The starting design is a nanobody modelled against small ribosomal subunit protein bS6 from a Chloroflexota bacterium. It sits across the target's β-sheet and an adjoining loop.

Target: MAQGETEYEIMVVLHPDIVGEQVDERMAHLRGTLTQHGNDVTEVIDWGRRRLAYPIKQSYEGHYLIAHYDGGADARRDELEQSLLIDEQVLRHLIVRRDH

Starting nanobody: QVQLVESGGGLVQAGGSLRLSCAASERISSDYPMGWFRQAPGKEREFVAAILWSLGLTDYADSVKGRFTISRDNNKNTISLQMNSLKPEDTAVYYCAASSSLTGFLRADKYDHWGQGTQVTVSS

Co-folded model of the target and the binder:
């Protein structure tokens, strides 16, 4: 079945205090947030904890999650980004469209 | 068109250090990754390190983790690779690379711009 006319990748940098089971909860939350805003999630990847090249919001480490997803005609990218911006555990995010 | 120029390669004894630099002819957005790859004779080009400045992300191949450090100076349009505790296995041509998109930044086929490479030779 044809799915996902536009493919995306999102990287999310989480606060380093998120550890253990909290990481799994954040991965599920990211999948749910993407789905809630009209996207079909193909993969969520725990990239793990990294030292940052520079401090972000006074943190010197971050926990990176990556998701691959397909955006449908009714996907709401602005609402997705707003949801991430107001989340206090998200230090940063970046959405990239995959060009093919 | 962006041109990338590596410098700092050379011959060094095992256990030594080198610092590679890569200058870009034009500013590359901090939303796009820059990285280092290497190729030893008879082998495929392999990922060494990458930096995605806007997210503060750095990542390293397992074989170099703890020994190599990538950094970026956006004001000078340069990235650097500090290579410590060098081993003969690190001998390769090292390539600087940049992508115009953020998809699979560990993968060489996702990088659009490449330098000509600089030779690093580590003697035992």
């Amino acid at each position: 079945m044809a799915q996902g006319e536009t493919e995306y990748e999102i990287m999310v940098v989480l606060h380093p205090d998120i550890v253990g089971e909290q990481v799994d909860e954040r991965m599920a939350h990211l999948r749910g947030t993407l789905t809630q805003h009209g996207n079909d999630v193909t993969e969520v990847i725990d990239w793990g904890r990294r030292r940052l090249a520079y401090p972000i919001k006074q943190s010197y480490e971050g926990h990176y999650l990556i998701a691959h997803y397909d955006g449908g005609a009714d996907a709401r990218r602005d609402e997705l980004e707003q949801s991430l911006l107001i989340d206090e555990q998200v230090l940063r995010h970046l959405i990239v469209r995959r060009d093919h | 068109q962006v041109q990338l120029v590596e410098s700092g390669g050379g011959l060094v004894q095992a256990g030594g250090s080198l610092r590679l630099s890569c200058a870009a002819s034009e500013r590359i957005s901090s939303d796009y990754p820059m990285g280092w790859f290497r190729q030893a004779p008879g082998k495929e080009r392999e990922f060494v390190a990458a930096i995605l400045w806007s997210l503060g992300l750095t990542d390293y191949a397992d074989s170099v983790k703890g020994r190599f450090t990538i950094s970026r100076d956006n004001n000078k349009n340069t990235i650097s690779l500090q290579m410590n505790s060098l081993k003969p296995e690190d001998t390769a041509v090292y390539y600087c690379a940049a992508s115009s998109s953020l998809t699979g930044f560990l993968r060489a086929d996702k990088y659009d711009h490449w330098g000509q490479g600089t030779q690093v030779t580590v003697s035992s």

Residues are numbered sequentially along each chain, not by an antibody scheme. In the binder's CDR2 loop, Trp53 and Gly56 meet the target loop, Leu55 and Leu57 lie on the sheet, and Asp59 pairs with target Arg50. CDR1 and CDR3 also reach the sheet. All structures and outcomes here are computational predictions, untested by experiment. Each trial edits the best binder so far, called the parent sequence.

## Trial 1: Positions 31 and 55

The edits are p.Asp31Asn and p.Leu55Tyr. Asp31 touches target Leu94, while Leu55 nestles among target Met11, Val13, Arg92, His93 and Leu94. The variant ranks far lower and has no reliable pose. Tyrosine may be too bulky for this hollow, though the edits cannot be separated.

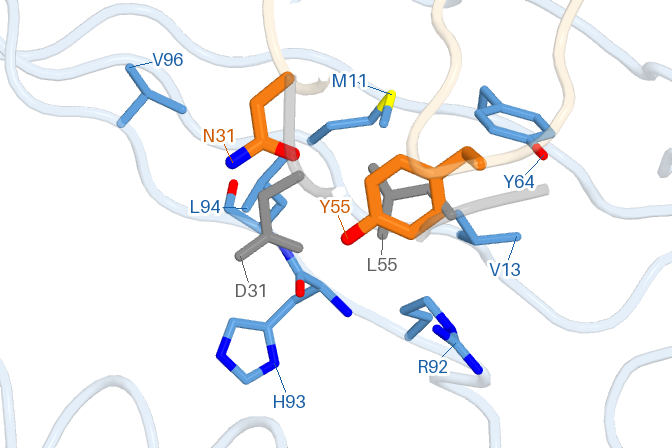
The edits p.Asp31Asn and p.Leu55Tyr near target Met11, Val13 and Leu94, with old side chains gray, new ones orange and target residues blue. The close-ups each come from a single predicted structure, whose polar contacts are dashed; some don't hold up in repeat predictions, and the text doesn't count them.

## Trial 2: Position 52

The edit p.Leu52Ile reshapes a side chain resting on target Leu94. Predicted binding is stronger, and this becomes the parent sequence. Ile52 makes no steady target contact, but binder Thr58 gains contact with target Ala53 and a hydrogen bond to the Arg51 backbone. Binder Leu102 leaves target Met11. The benefit may be indirect, with β-branching shaping CDR2.

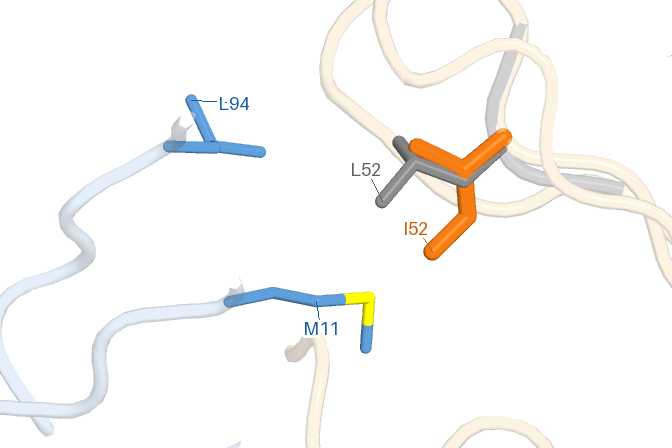
The edit p.Leu52Ile beside target Met11 and Leu94.

## Trial 3: Positions 52 and 100

Here p.Ile52Leu and p.Ser100Leu replace residues lacking steady target contacts. The design ranks lower. Leu52 touches target Met11 and Leu94, Leu100 reaches target His100, and CDR3 gains bonds to target Glu9. However, two CDR2 backbone hydrogen bonds to target Tyr64 disappear, possibly outweighing those gains.

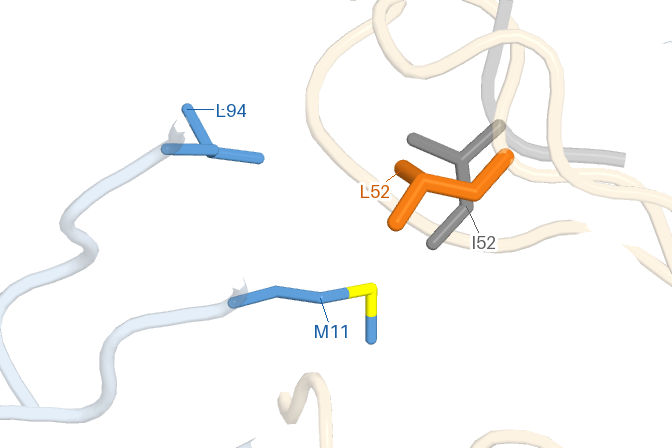
The edit p.Ile52Leu beside target Met11 and Leu94.

## Trial 4: Positions 57 and 58

This trial combines p.Leu57Glu and p.Thr58Ser. Leu57 lies against target Arg50 and Tyr64, and Thr58 meets target Arg51 and Ala53. Predicted binding is much weaker, and the binder's placement is uncertain. Putting charge where leucine made nonpolar contact is a plausible cause.

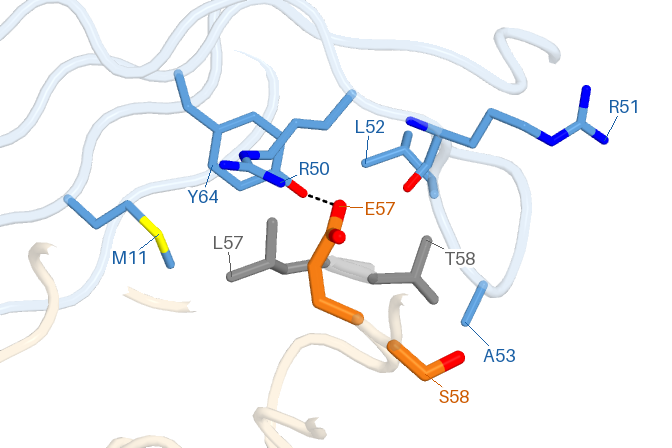
The edits p.Leu57Glu and p.Thr58Ser near target Arg50, Ala53 and Tyr64.

## Trial 5: Positions 51 and 103

The edits p.Ile51Arg and p.Thr103Tyr alter residues that only graze target Ala53 and Arg98, respectively. The result ranks far lower, without a dependable pose. Such marginal contacts do not explain the loss. Binder position 51 usually faces the nanobody core, where arginine could disturb folding.

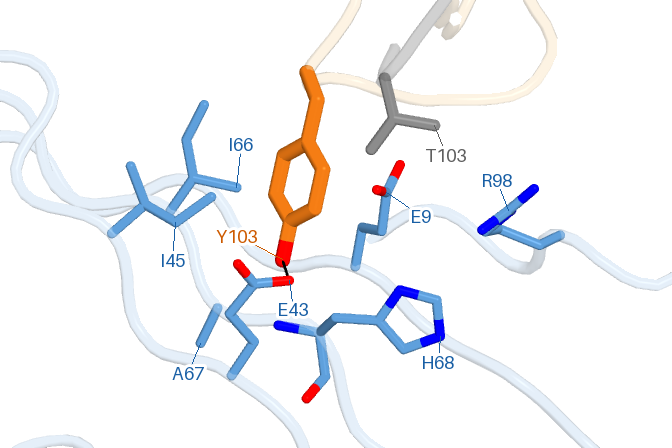
The edit p.Thr103Tyr near target Glu9, Ile66 and Arg98.

## Trial 6: Positions 56 and 57

Next come p.Gly56Asp and p.Leu57Ala. The Gly56 backbone hydrogen-bonds to target Ala53 and Tyr64, while Leu57 rests on target Arg50 and Tyr64. Predicted binding weakens sharply, and no convincing pose emerges. Aspartate may crowd the target loop, while alanine gives up nonpolar surface.

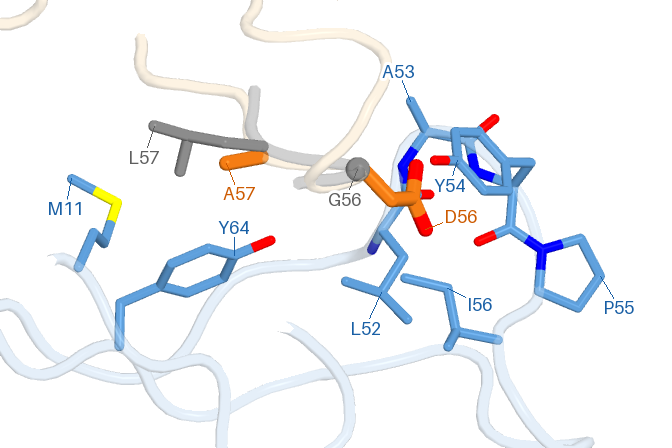
The edits p.Gly56Asp and p.Leu57Ala, overlaid on the earlier design's pose, near target Ala53 and Tyr64.

## Trial 7: Position 57

Alone, p.Leu57Asp replaces the leucine against target Arg50 and Tyr64. This variant ranks far lower and cannot be placed confidently. Despite the nearby arginine, the site appears to favor hydrophobic bulk, probably because stripping water from a carboxylate is costly.

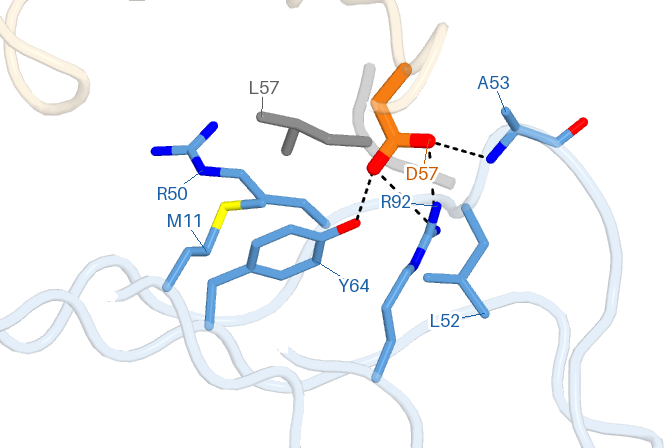
The edit p.Leu57Asp near target Met11, Arg50 and Tyr64.

## Trial 8: Positions 56 and 104

The edits p.Gly56Ala and p.Gly104Phe add side chains to two glycines. Gly56 bonds to target Ala53 and Tyr64, whereas Gly104 has no steady partner. The pair ranks higher and enters the parent sequence.

Ala56 keeps those bonds and touches target Leu52 and Tyr54. Phe104 covers target Glu9, Ile10, Met11, Leu94 and Val96. Both plausibly bury exposed surface, offsetting lost backbone bonds from binder Ser54 and Leu57, but neither earns sole credit.

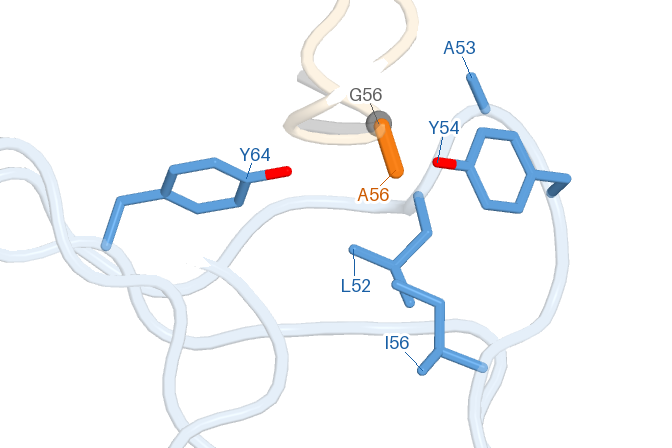
The edit p.Gly56Ala beside target Leu52, Ala53 and Tyr54.

## Trial 9: Positions 56 and 57

Here p.Ala56Gly removes the methyl touching target Leu52 and Tyr54, and p.Leu57Tyr replaces a leucine now against target Met11, Trp47 and Tyr64. Predicted binding is weaker. Tyr57 trades target Met11 for Arg50, and Gly56 keeps only its bond to target Ala53. Lost nonpolar contact at either position could be responsible.

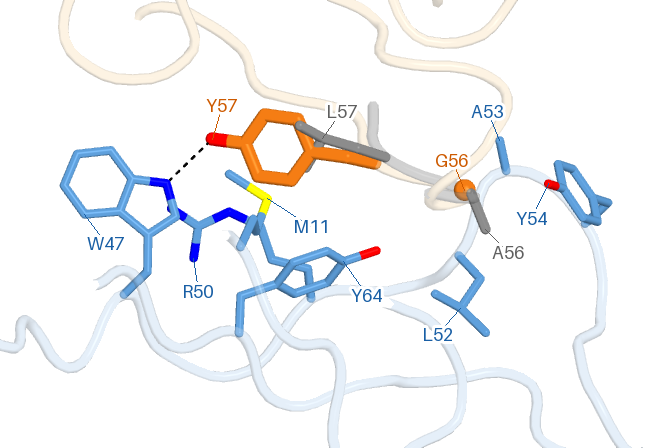
The edits p.Ala56Gly and p.Leu57Tyr near target Trp47, Leu52 and Tyr64.

## Trial 10: Position 102

The edit p.Leu102Trp enlarges a residue touching target Val96. The variant ranks lower. Trp102 reaches both target Leu94 and Val96, so the contacts leave the decline unexplained, though the large ring may fit awkwardly.

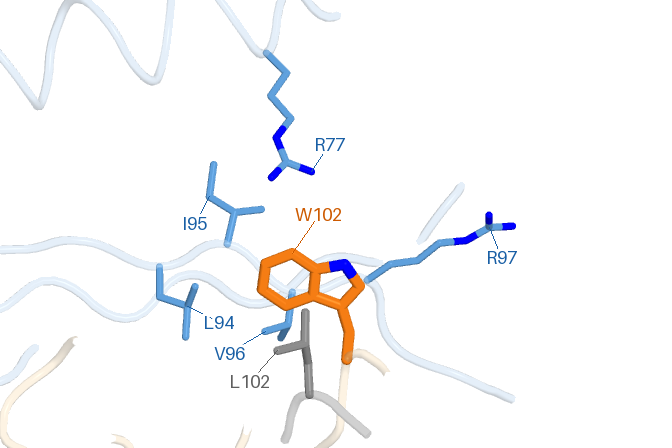
The edit p.Leu102Trp beside target Leu94 and Val96.

## Trial 11: Positions 57 and 104

This trial pairs p.Leu57Phe, at the contact with target Met11, Trp47 and Tyr64, with p.Phe104Gly, which removes the ring covering the sheet. Predicted binding is essentially unchanged, and the parent sequence stays. Phe57 adds target Arg50, Gly104 makes no lasting contact, and binder Leu102 engages target Glu9. Gains and losses may cancel.

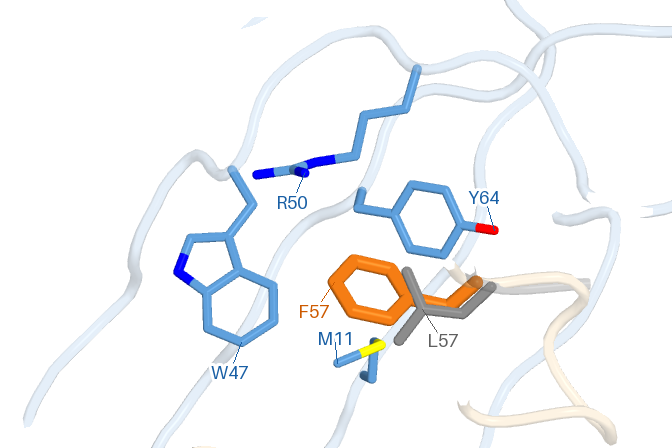
The edit p.Leu57Phe among target Met11, Trp47, Arg50 and Tyr64.

## Trial 12: Position 55

With p.Leu55Glu, an acid replaces the leucine among target Met11, Val13, Arg92, His93 and Leu94. The design ranks far lower and lacks a trustworthy pose. Burying charge in this largely nonpolar hollow probably costs more than pairing with target Arg92 could repay.

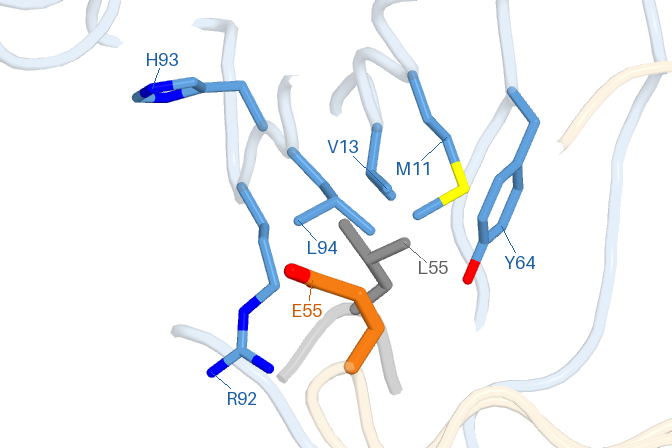
The edit p.Leu55Glu among target Met11, Val13, Arg92 and Leu94.

## Trial 13: Positions 56 and 59

The edits are p.Ala56Gly and p.Asp59Ser. Ala56 touches target Leu52 and Tyr54, while Asp59 now only brushes target Arg50. Weaker predicted binding follows. Ser59 remains similarly peripheral, but Gly56 loses the methyl contacts and the bond to target Tyr64. This suggests, without isolating it, a role for Ala56.

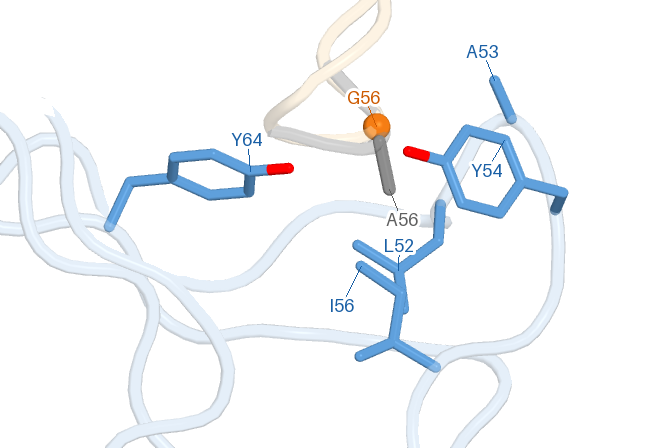
The edit p.Ala56Gly beside target Leu52, Tyr54 and Tyr64.

## Trial 14: Positions 56 and 104

Here p.Ala56Ser alters the methyl against the target loop, and p.Phe104Pro replaces the ring on the sheet. The combination ranks lower. Ser56 retains alanine's contacts, adding target Ile56 and hydrogen bonds to the loop backbone, while Pro104 has no stable contact. Losing the ring, or constraining CDR3 with proline, seems the likelier cause.

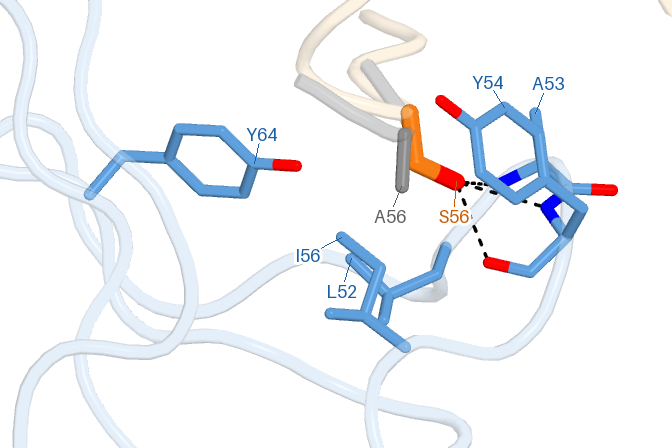
The edit p.Ala56Ser near target Ala53, Tyr54 and Ile56.

## Trial 15: Positions 53 and 102

The edits p.Trp53Tyr and p.Leu102Ala shrink residues touching target Tyr54 and Val96, respectively. Predicted binding is stronger, and both join the parent sequence. Tyr53 preserves the contact and backbone bond with target Tyr54, while Ala102 merely skims target Leu94 and Val96. The contacts offer no clear explanation, although less bulk may ease the fit.

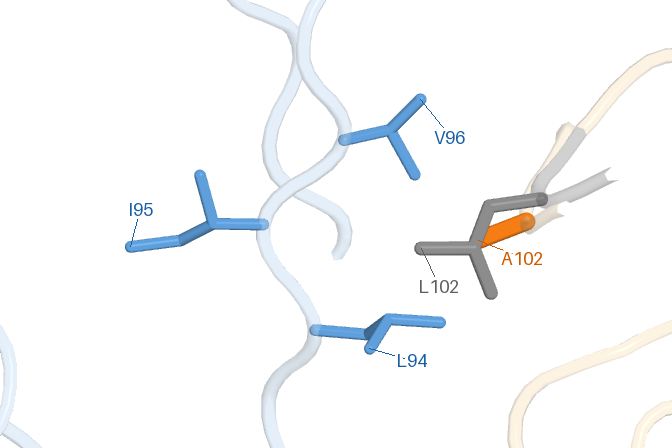
The edit p.Leu102Ala beside target Leu94 and Val96.

## Trial 16: Positions 52 and 55

The edit p.Ile52Val shortens a residue grazing target Leu94, and p.Leu55Ile reshapes the one beside target Met11 and Val13. The variant ranks about level and is not carried forward. Val52 stays marginal, while Ile55 loses target Val13 but keeps its other partners. Similar hydrophobic side chains appear to be tolerated.

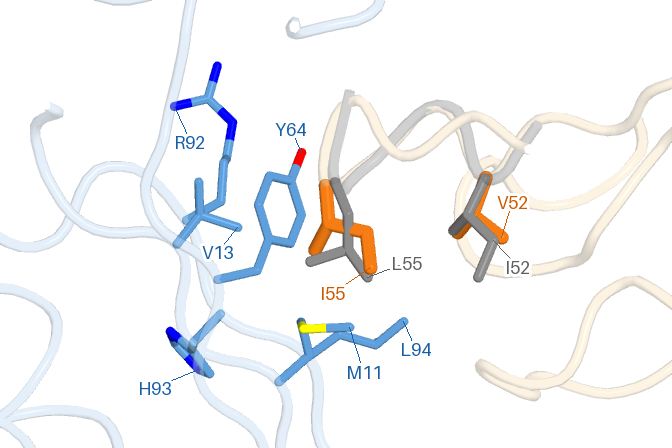
The edits p.Ile52Val and p.Leu55Ile near target Met11, Val13 and Leu94.

## What the target favors

The best design comes from trial 15. It carries p.Leu52Ile, p.Trp53Tyr, p.Gly56Ala, p.Leu102Ala and p.Gly104Phe, ranks far higher than the start, and has a confidently predicted interface.

Final nanobody: QVQLVESGGGLVQAGGSLRLSCAASERISSDYPMGWFRQAPGKEREFVAAIIYSLALTDYADSVKGRFTISRDNNKNTISLQMNSLKPEDTAVYYCAASSSATFFLRADKYDHWGQGTQVTVSS

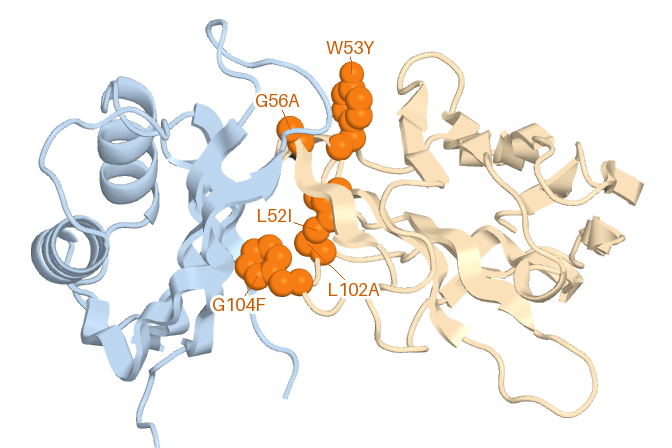
The final complex, with the target pale blue, the binder pale orange and side chains that differ from the start as orange spheres.

The predictions favor a binder that covers the target's sheet around Met11 and Leu94 with nonpolar side chains, while its CDR2 backbone hydrogen-bonds to target Ala53, Tyr54, Tyr64 and Arg92. Binder position 55 suits leucine or a similar aliphatic residue, and position 57 suits leucine or possibly phenylalanine. Isoleucine at binder position 52 seems to help indirectly. With less certainty, paired edits support an aromatic residue at binder position 53, alanine at 56 and 102, and phenylalanine at 104.

The predictions disfavor acidic residues at binder positions 55 and 57, even with target arginines nearby, and tryptophan at 102. Tyrosine at 55, arginine at 51, aspartate or a return to glycine at 56, and proline at 104 are also suspect, though each appears only alongside another edit.